The target is Fas-associated with death domain protein, from Haliotis.

Target sequence: MVIWLSGRKVEMADVNQKQLRYRTMILYLSNMLRPEEVQAMKFLCKDLIKAAQRDKIKDFLELITILEERKEISSENIKFLLYLLTNATKGRRDVFDAVHEYQPQDETVDATPEYPAQRDYTNPELRQPIELLKRKLGRDWRFFVRYLGVDDVEIDNLADAYPRDVKEQIHRAIKIYLNEKRERSSKQDLIDACKNVKRMDLARKLEADDFN

Starting minibinder: SRRRFFRELRDVSKAAPYLSPAELERLLQAIYEEFAASDDPNDSQVDYLREQIAEVRAAREAEEAERQ

Modelled complex:
Amino acid sequence: MVIWLSGRKVEMADVNQKQLRYRTMILYLSNMLRPEEVQAMKFLCKDLIKAAQRDKIKDFLELITILEERKEISSENIKFLLYLLTNATKGRRDVFDAVHEYQPQDETVDATPEYPAQRDYTNPELRQPIELLKRKLGRDWRFFVRYLGVDDVEIDNLADAYPRDVKEQIHRAIKIYLNEKRERSSKQDLIDACKNVKRMDLARKLEADDFN
Amino acid sequence: SRRRFFRELRDVSKAAPYLSPAELERLLQAIYEEFAASDDPNDSQVDYLREQIAEVRAAREAEEAERQ
């Protein structure tokens, strides 16, 4: 952050103080939360973190680290953290007193716990591959997106919500993949899924960057 | 002990607005060393505190570099 000599010091010090308070709060919470509360928090994240990844999360700090890496929580935005705590701890006062004590000082907006609107992830490198798949994948789309890791329940819901509109079904299913993988999304994932559904024609096009 | 660790961490956090970055770093480092050397440290808490200290150090170093 660029700041004035005097203003930079104050503004940089405020950011450092906010980050320090935030990390201290997280550490304190890590000692307060019960294992069953952490499990409840993991379940509340099921739309953000797939079951296989959730099963690998051993404690609160690992969960928070993943959520921070995915930019769902930060010292600047603790609304999702508040949502998780409220629902997982069932109103434990000691937990909310800790949050209140360490809350970032410049939080001036409504501090109501809120499940954040899930921002759709886009990956510019995958734009053309995805458009090719939307045009060419056809009836193989259900198995294809399953190999991308999209849950069967979600696949069934998309099929029901957009009957006879395979392009929209594929579009929505791939958005689920992108929102799950985010920066970890890759063309190789798409290529592998094509191979798994025996669409070697599409796999070869993707390998060659042939989006015609 | 773990109780002492969290009491000291709380005290440093509350004092932080009144500490220079160098003072803050030294206090956090001392807390970290004591906790990491204890009989039964929690690895995740140790790692998380290490990251907190690294952030404080980076901020201090950036401030010092600007004054040169």
């Amino acid at each position: 952050m660029v700041i004035w000599l005097s203003g930079r010091k104050v503004e940089m010090a405020d950011v450092n103080q906010k980050q320090l308070r935030y990390r201290t709060m997280i550490l304190y919470l890590s000692n307060m939360l019960r294992p069953e509360e952490v499990q409840a928090m993991k379940f509340l994240c099921k739309d953000l973190i797939k079951a296989a990844q959730r099963d690998k999360i051993k404690d609160f700090l690992e969960l928070i680290t993943i959520l921070e890496e995915r930019k769902e929580i930060s010292s600047e935005n603790i609304k999702f953290l508040l949502y998780l705590l409220t629902n997982a701890t069932k109103g434990r006062r000691d937990v909310f007193d800790a949050v209140h004590e360490y809350q970032p000082q410049d939080e001036t907006v409504d501090a109501t716990p809120e499940y954040p609107a899930q921002r759709d992830y886009t990956n510019p490198e995958l734009r053309q591959p995805i458009e090719l798949l939307k045009r060419k994948l056809g009836r193989d789309w259900r198995f294809f997106v399953r190999y991308l890791g999209v849950d069967d329940v979600e696949i069934d819901n998309l099929a029901d919500a957009y009957p006879r509109d395979v392009k929209e079904q594929i579009h929505r299913a791939i958005k689920i993949y992108l929102n799950e993988k985010r920066e970890r999304s890759s063309k190789q994932d798409l290529i592998d899924a094509c191979k798994n559904v025996k669409r070697m024609d599409l796999a070869r096009k993707l390998e060659a960057d042939d989006f015609n | 002990s773990r109780r002492r660790f969290f009491r000291e961490l709380r005290d440093v956090s509350k004092a932080a607005p009144y500490l220079s970055p160098a003072e803050l770093e030294r206090l956090l480092q001392a807390i970290y060393e004591e906790f990491a050397a204890s009989d039964d440290p929690n690895d995740s808490q140790v790692d998380y505190l290490r990251e907190q200290i690294a952030e404080v150090r980076a901020a201090r170093e950036a401030e010092e570099a600007e004054r040169q």

Nothing here was measured at the bench: every structure and every effect on binding is a computed prediction.

## Mutant 1: Arg10

The first swap was arginine 10 to tryptophan, in the binder's first helix, where the arginine formed a salt bridge with the target's Glu101. From what the model said, the change likely had little effect on binding, and the starting design stayed.

The tryptophan lay against the target's Thr24, Met25, Tyr28, Ala98 and Glu101, but the binder shifted and its Arg2 left the target's Asn31. The broader contact may have merely paid for what was lost.

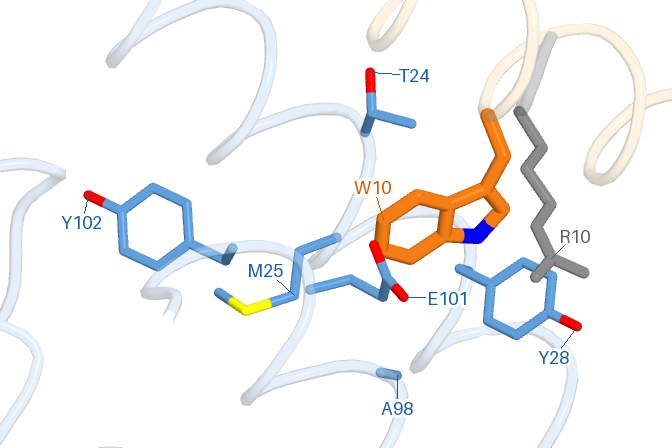
Arginine 10 to tryptophan near the target's Thr24, Tyr28 and Glu101, with the old side chain gray, the new one orange and target residues blue. Throughout, dashed lines are the polar contacts of just the one model drawn; the discussion ignores those that don't recur across predictions.

## Mutant 2: Ala16

Next came alanine 16 to asparagine, also in the first helix. The alanine's backbone hydrogen-bonded to the target's Gln17. When introduced into this binder, the swap was predicted to impair binding severely, and it was dropped.

The model could not place this mutant reliably, leaving no contacts to interpret. Asparagine is a poor helix former, which may have disturbed the local backbone.

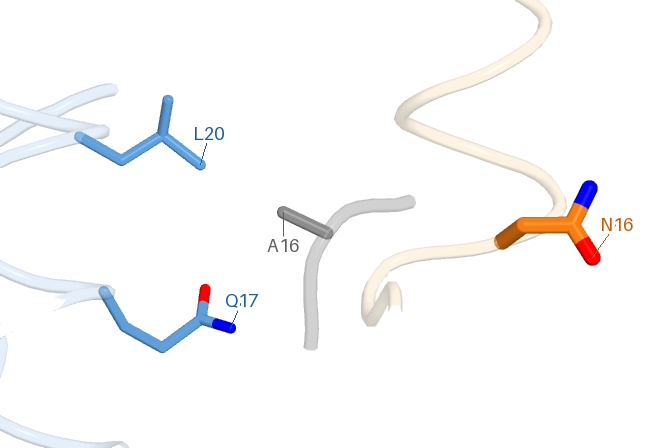
Alanine 16 to asparagine, overlaid on the earlier design's pose beside the target's Gln17 and Leu20.

## Mutant 3: Ala16

The same alanine, with its backbone bond to the target's Gln17, was changed to leucine. This variant was expected to lose affinity and was set aside.

The leucine only grazed Gln17. The binder's Arg10 and Lys14 lost their salt bridges to the target's Glu101, and its Arg2 came away from Asn31. Those losses along the binder probably mattered more than the leucine's own contact.

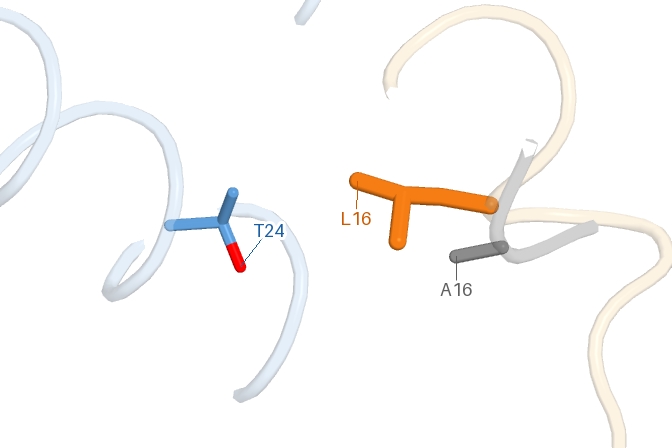
Alanine 16 to leucine, with the old binder overlaid on the new pose and the target's Thr24 shown.

## Mutant 4: Leu9 and Tyr48

This mutant combined leucine 9 to asparagine with tyrosine 48 to aspartate. Leu9, in the first helix, touched the target's Thr24 and Leu27. Tyr48, in the third, rested against the target's Arg23, Ile26, Leu27 and Leu61 and hydrogen-bonded to Arg23 and Glu68. Following the swaps, predicted binding was sharply reduced, and neither was kept.

No dependable pose emerged. Both swaps put small polar groups against a largely greasy surface, so either could have been responsible.

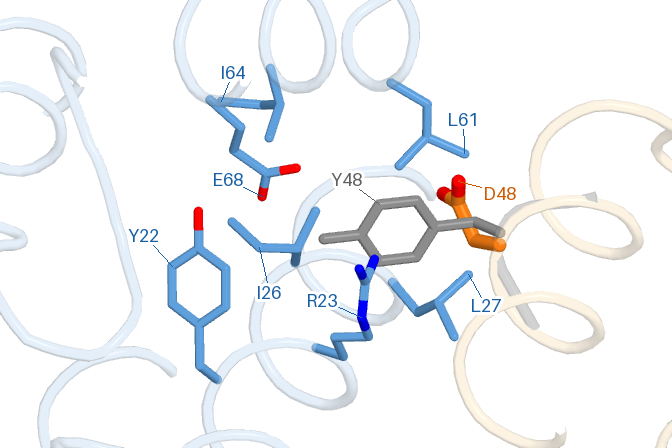
Tyrosine 48 to aspartate, overlaid on the earlier design's pose among the target's Arg23, Ile26, Leu27, Leu61 and Glu68.

## Mutant 5: Gln52

Here the swap was glutamine 52 to methionine, in the third helix. The glutamine touched the target's Leu20 and Arg23, and hydrogen-bonded to Thr24 and the backbone of Leu20. According to the model, the swap likely enhanced binding, and this became the best design so far.

The methionine settled against Arg23, the pose moved, and the binder's Ala16 lost its backbone bond to the target's Gln17. The contacts alone do not explain the gain, though a flexible nonpolar side chain may be cheaper to bury here than an amide.

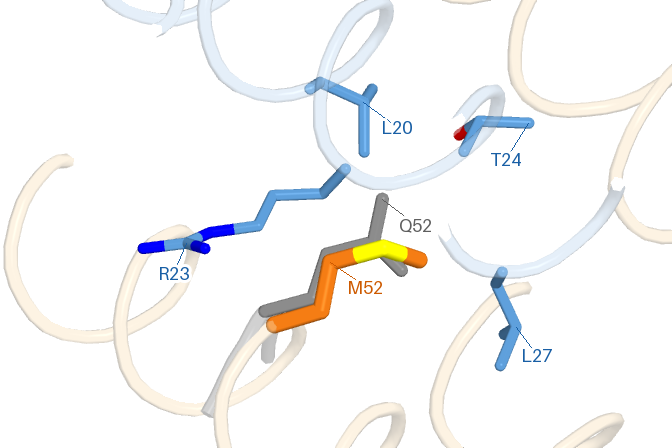
Glutamine 52 to methionine beside the target's Leu20, Arg23, Thr24 and Leu27.

## Mutant 6: Phe6 and Glu55

Phenylalanine 6 to leucine was paired with glutamate 55 to aspartate. Phe6, in the first helix, sat against the target's Leu27, Tyr28 and Asn31. Glu55, in the third, hydrogen-bonded to the target's Gln19 and formed a salt bridge with Arg23. Introduced into the Met52 binder, the pair impaired modelled binding and was discarded.

The leucine kept the same neighbours and added a backbone hydrogen bond to Tyr28, while the aspartate held Arg23 but lost Gln19. Either the missing ring or the shorter acid could have outweighed the new contacts.

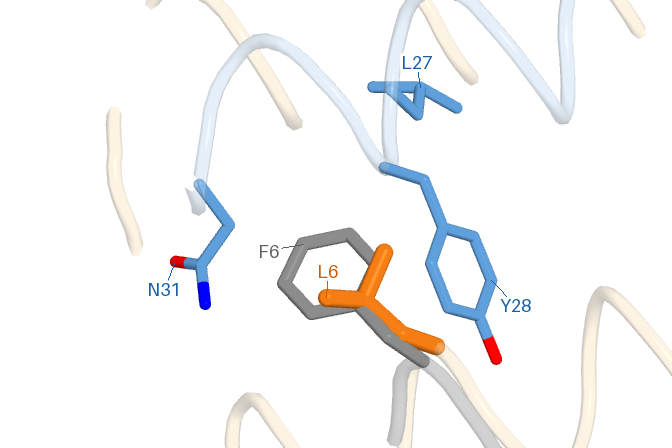
Phenylalanine 6 to leucine against the target's Leu27, Tyr28 and Asn31.

## Mutant 7: Arg2 and Leu9

The next swaps were arginine 2 to methionine and leucine 9 to valine. Arg2, in the binder's opening loop, now only brushed the target's Asn31, while Leu9 touched Thr24 and Leu27. The variant was predicted to gain affinity and became the best design so far, with Met52 retained.

Met2 made no lasting contact, and Val9 kept only Leu27. Meanwhile, the binder's Arg10 gained a hydrogen bond to the target's Tyr28. A smaller residue at position 9 may have let the helix sit more comfortably, but neither swap was tested alone.

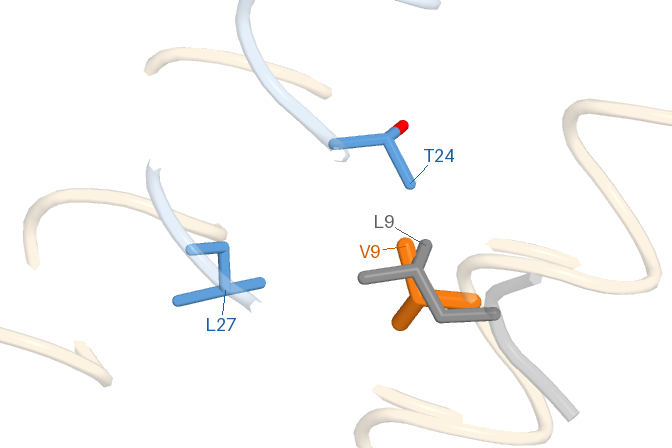
Leucine 9 to valine next to the target's Thr24 and Leu27.

## Mutant 8: Ala16

This mutant changed alanine 16 to isoleucine. By now the alanine lay just within reach of the target's Gln17 and Leu20. Following the swap, computed binding was essentially unaltered, so the alanine stayed.

The isoleucine met the target's Gln17, Leu20 and Arg21, and the binder shifted. Its Val9 and Val56 picked up contacts, while its Ser13 and Pro17 lost some. The gains and losses seemed to cancel.

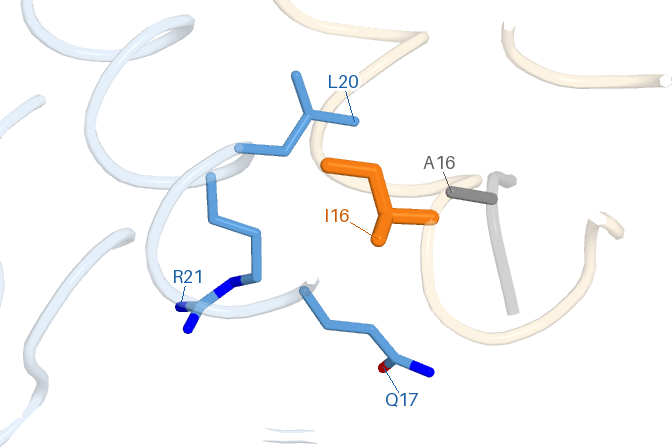
Alanine 16 to isoleucine by the target's Gln17, Leu20 and Arg21.

## Mutant 9: Ser13

Serine 13 to leucine altered a first-helix residue that nestled against the target's Leu20 and Thr24 and hydrogen-bonded to the latter. From what the model said, the swap likely diminished binding greatly, and it was rejected.

The leucine reached further, to the target's Arg21 and Tyr102, but could not make the serine's hydrogen bond. The binder also lost its links from Arg10 to the target's Tyr28 and from Lys14 to Glu101. Extra bulk probably pushed the helix out of place.

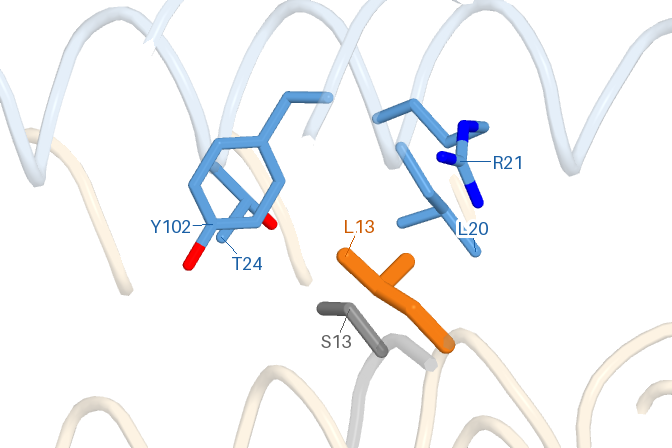
Serine 13 to leucine among the target's Leu20, Arg21, Thr24 and Tyr102.

## Mutant 10: Gln45 and Glu55

Glutamine 45 to valine came together with glutamate 55 to aspartate. Gln45, in the third helix, lay along the target's Leu27 and Leu61 and hydrogen-bonded to Ser30, while Glu55 engaged Gln19 and Arg23. In this binder, the swaps were predicted to impair binding badly, and both were left behind.

The aspartate kept both its partners this time, whereas the valine touched only Leu61. That casts suspicion on position 45, although the pairing prevents a firm verdict.

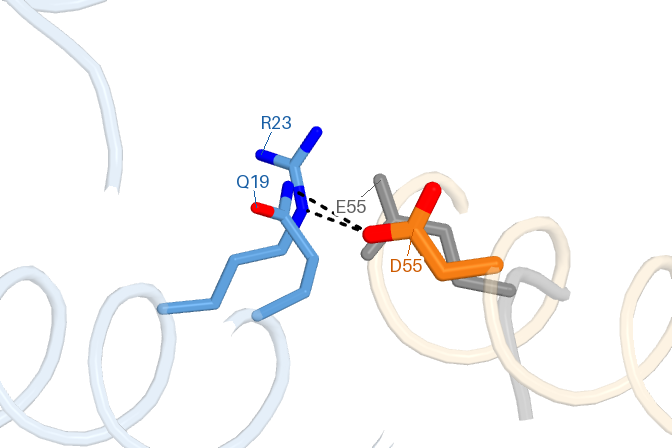
Glutamate 55 to aspartate facing the target's Gln19 and Arg23.

## Mutant 11: Tyr48

Tyrosine 48 to lysine replaced the residue that covered the target's Arg23, Ile26, Leu27 and Leu61 and hydrogen-bonded to Arg23. The variant was expected to lose a great deal of affinity, so the tyrosine remained.

The lysine touched only Leu27 and Leu61. As with the earlier aspartate, a charged side chain seemed a poor substitute for a broad ring on this mostly hydrophobic patch.

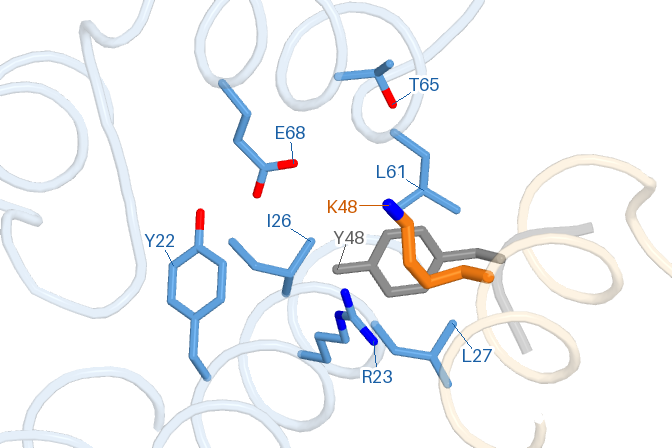
Tyrosine 48 to lysine near the target's Arg23, Ile26, Leu27 and Leu61.

## Mutant 12: Phe6 and Leu24

Phenylalanine 6 to leucine returned, now with leucine 24 to glutamine. Phe6 contacted the target's Leu27, Tyr28 and Asn31, and the binder's Leu24, in its second helix, touched the target's Leu20. Following these swaps, predicted binding was reduced, and they were not carried forward.

Leu6 behaved as before, and Gln24 traded Leu20 for a hydrogen bond to the target's Asn16. The binder's Arg7 and Val9 gained contacts, but its Arg10 and Ser13 lost their hydrogen bonds. Those broken bonds or the reduced nonpolar packing may explain the decline, with neither swap isolated.

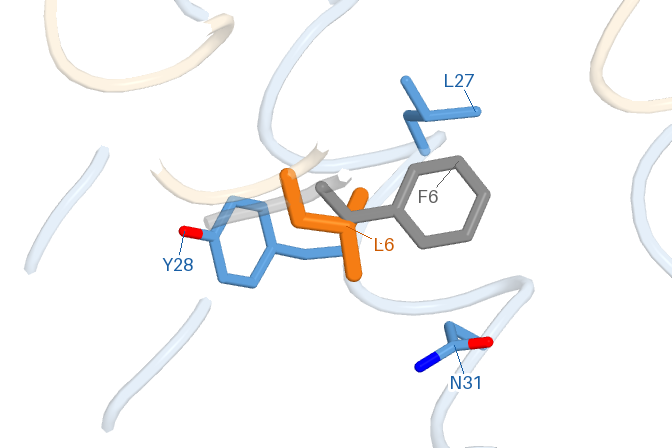
Phenylalanine 6 to leucine alongside the target's Leu27, Tyr28 and Asn31.

## Mutant 13: Ala16

Alanine 16 to serine revisited the residue that skimmed the target's Gln17 and Leu20. By the model's account, the swap likely made no real difference to binding, and the best design so far stood.

The serine made the same faint contacts, suggesting that this side chain contributed little. Since bulky isoleucine was also tolerated, size alone cannot explain the earlier asparagine and leucine results, which came in the starting design.

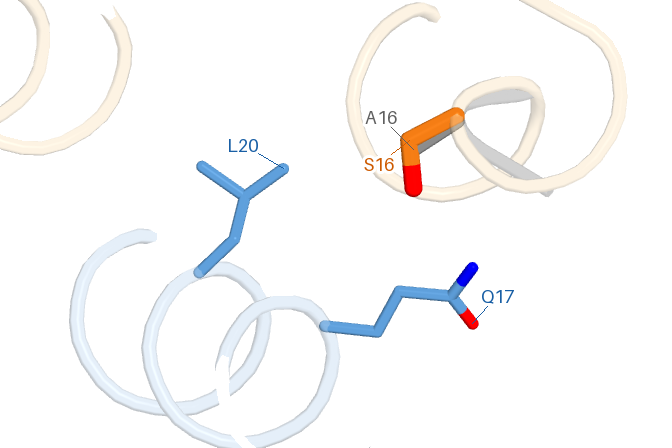
Serine in place of alanine 16, beside the target's Gln17 and Leu20.

## Mutant 14: Ser13

Serine 13 to tryptophan changed the residue tucked against the target's Leu20 and hydrogen-bonded to Thr24. When introduced into this binder, the swap heavily impaired modelled binding and was dropped.

The ring touched the target's Arg21, Thr24, Glu101 and Tyr102. As with leucine, the serine's hydrogen bond vanished, along with the binder's Arg10 bond to Tyr28 and Lys14 salt bridge to Glu101. The repeated pattern suggests a spot with little spare room.

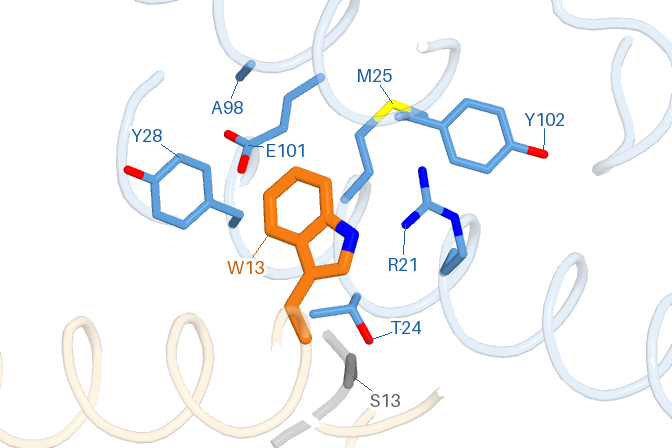
Serine 13 to tryptophan, with the old binder overlaid on the new pose, near the target's Arg21, Thr24, Glu101 and Tyr102.

## Mutant 15: Gln45

This swap was glutamine 45 to threonine. The glutamine stretched across the target's Leu27 and Leu61 to hydrogen-bond with Ser30. The variant was predicted to lose affinity and was not kept.

The threonine hardly reached either leucine, the Ser30 bond disappeared, and the pose shifted. Like valine, it was probably too short, even though it was polar.

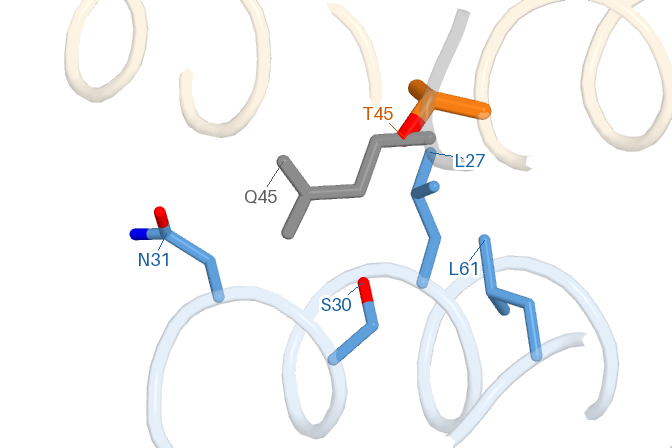
Glutamine 45 to threonine near the target's Leu27, Ser30 and Leu61.

## What this target wants

The best design overall was mutant 7, carrying arginine 2 to methionine, leucine 9 to valine and glutamine 52 to methionine. It was predicted to bind far better than the start, with a confidently modelled interface.

Final sequence: SMRRFFREVRDVSKAAPYLSPAELERLLQAIYEEFAASDDPNDSQVDYLREMIAEVRAAREAEEAERQ

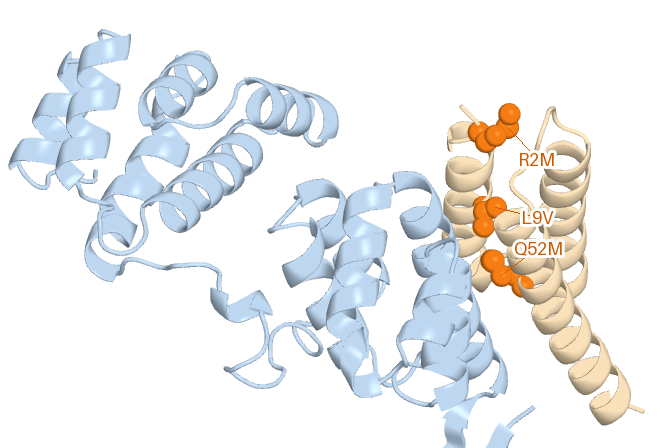
The final complex, with the target pale blue, the binder pale orange and side chains that differ from the start as orange spheres.

The predictions favor a binder whose first and third helices close around the target's helical stretch from Leu20 to Asn31, especially Arg23 and Leu27. On the third helix, they favor an aromatic Tyr48 over the hydrophobic patch, a long polar Gln45 reaching the target's Ser30, and nonpolar Met52 against Arg23 and Leu27. On the first, they favor a small Ser13 that hydrogen-bonds to the target's Thr24, with Arg10 reaching Tyr28 and Lys14 pairing with Glu101.

The case for the binder's Met2, Phe6, Val9, Leu24 and Glu55 is less certain, because those positions only changed in pairs. Extra contact at position 10 or 16 brought no predicted gain. The clearest things to avoid, by these predictions, are bulk at binder position 13, a charge at 48 and short branched side chains at 45.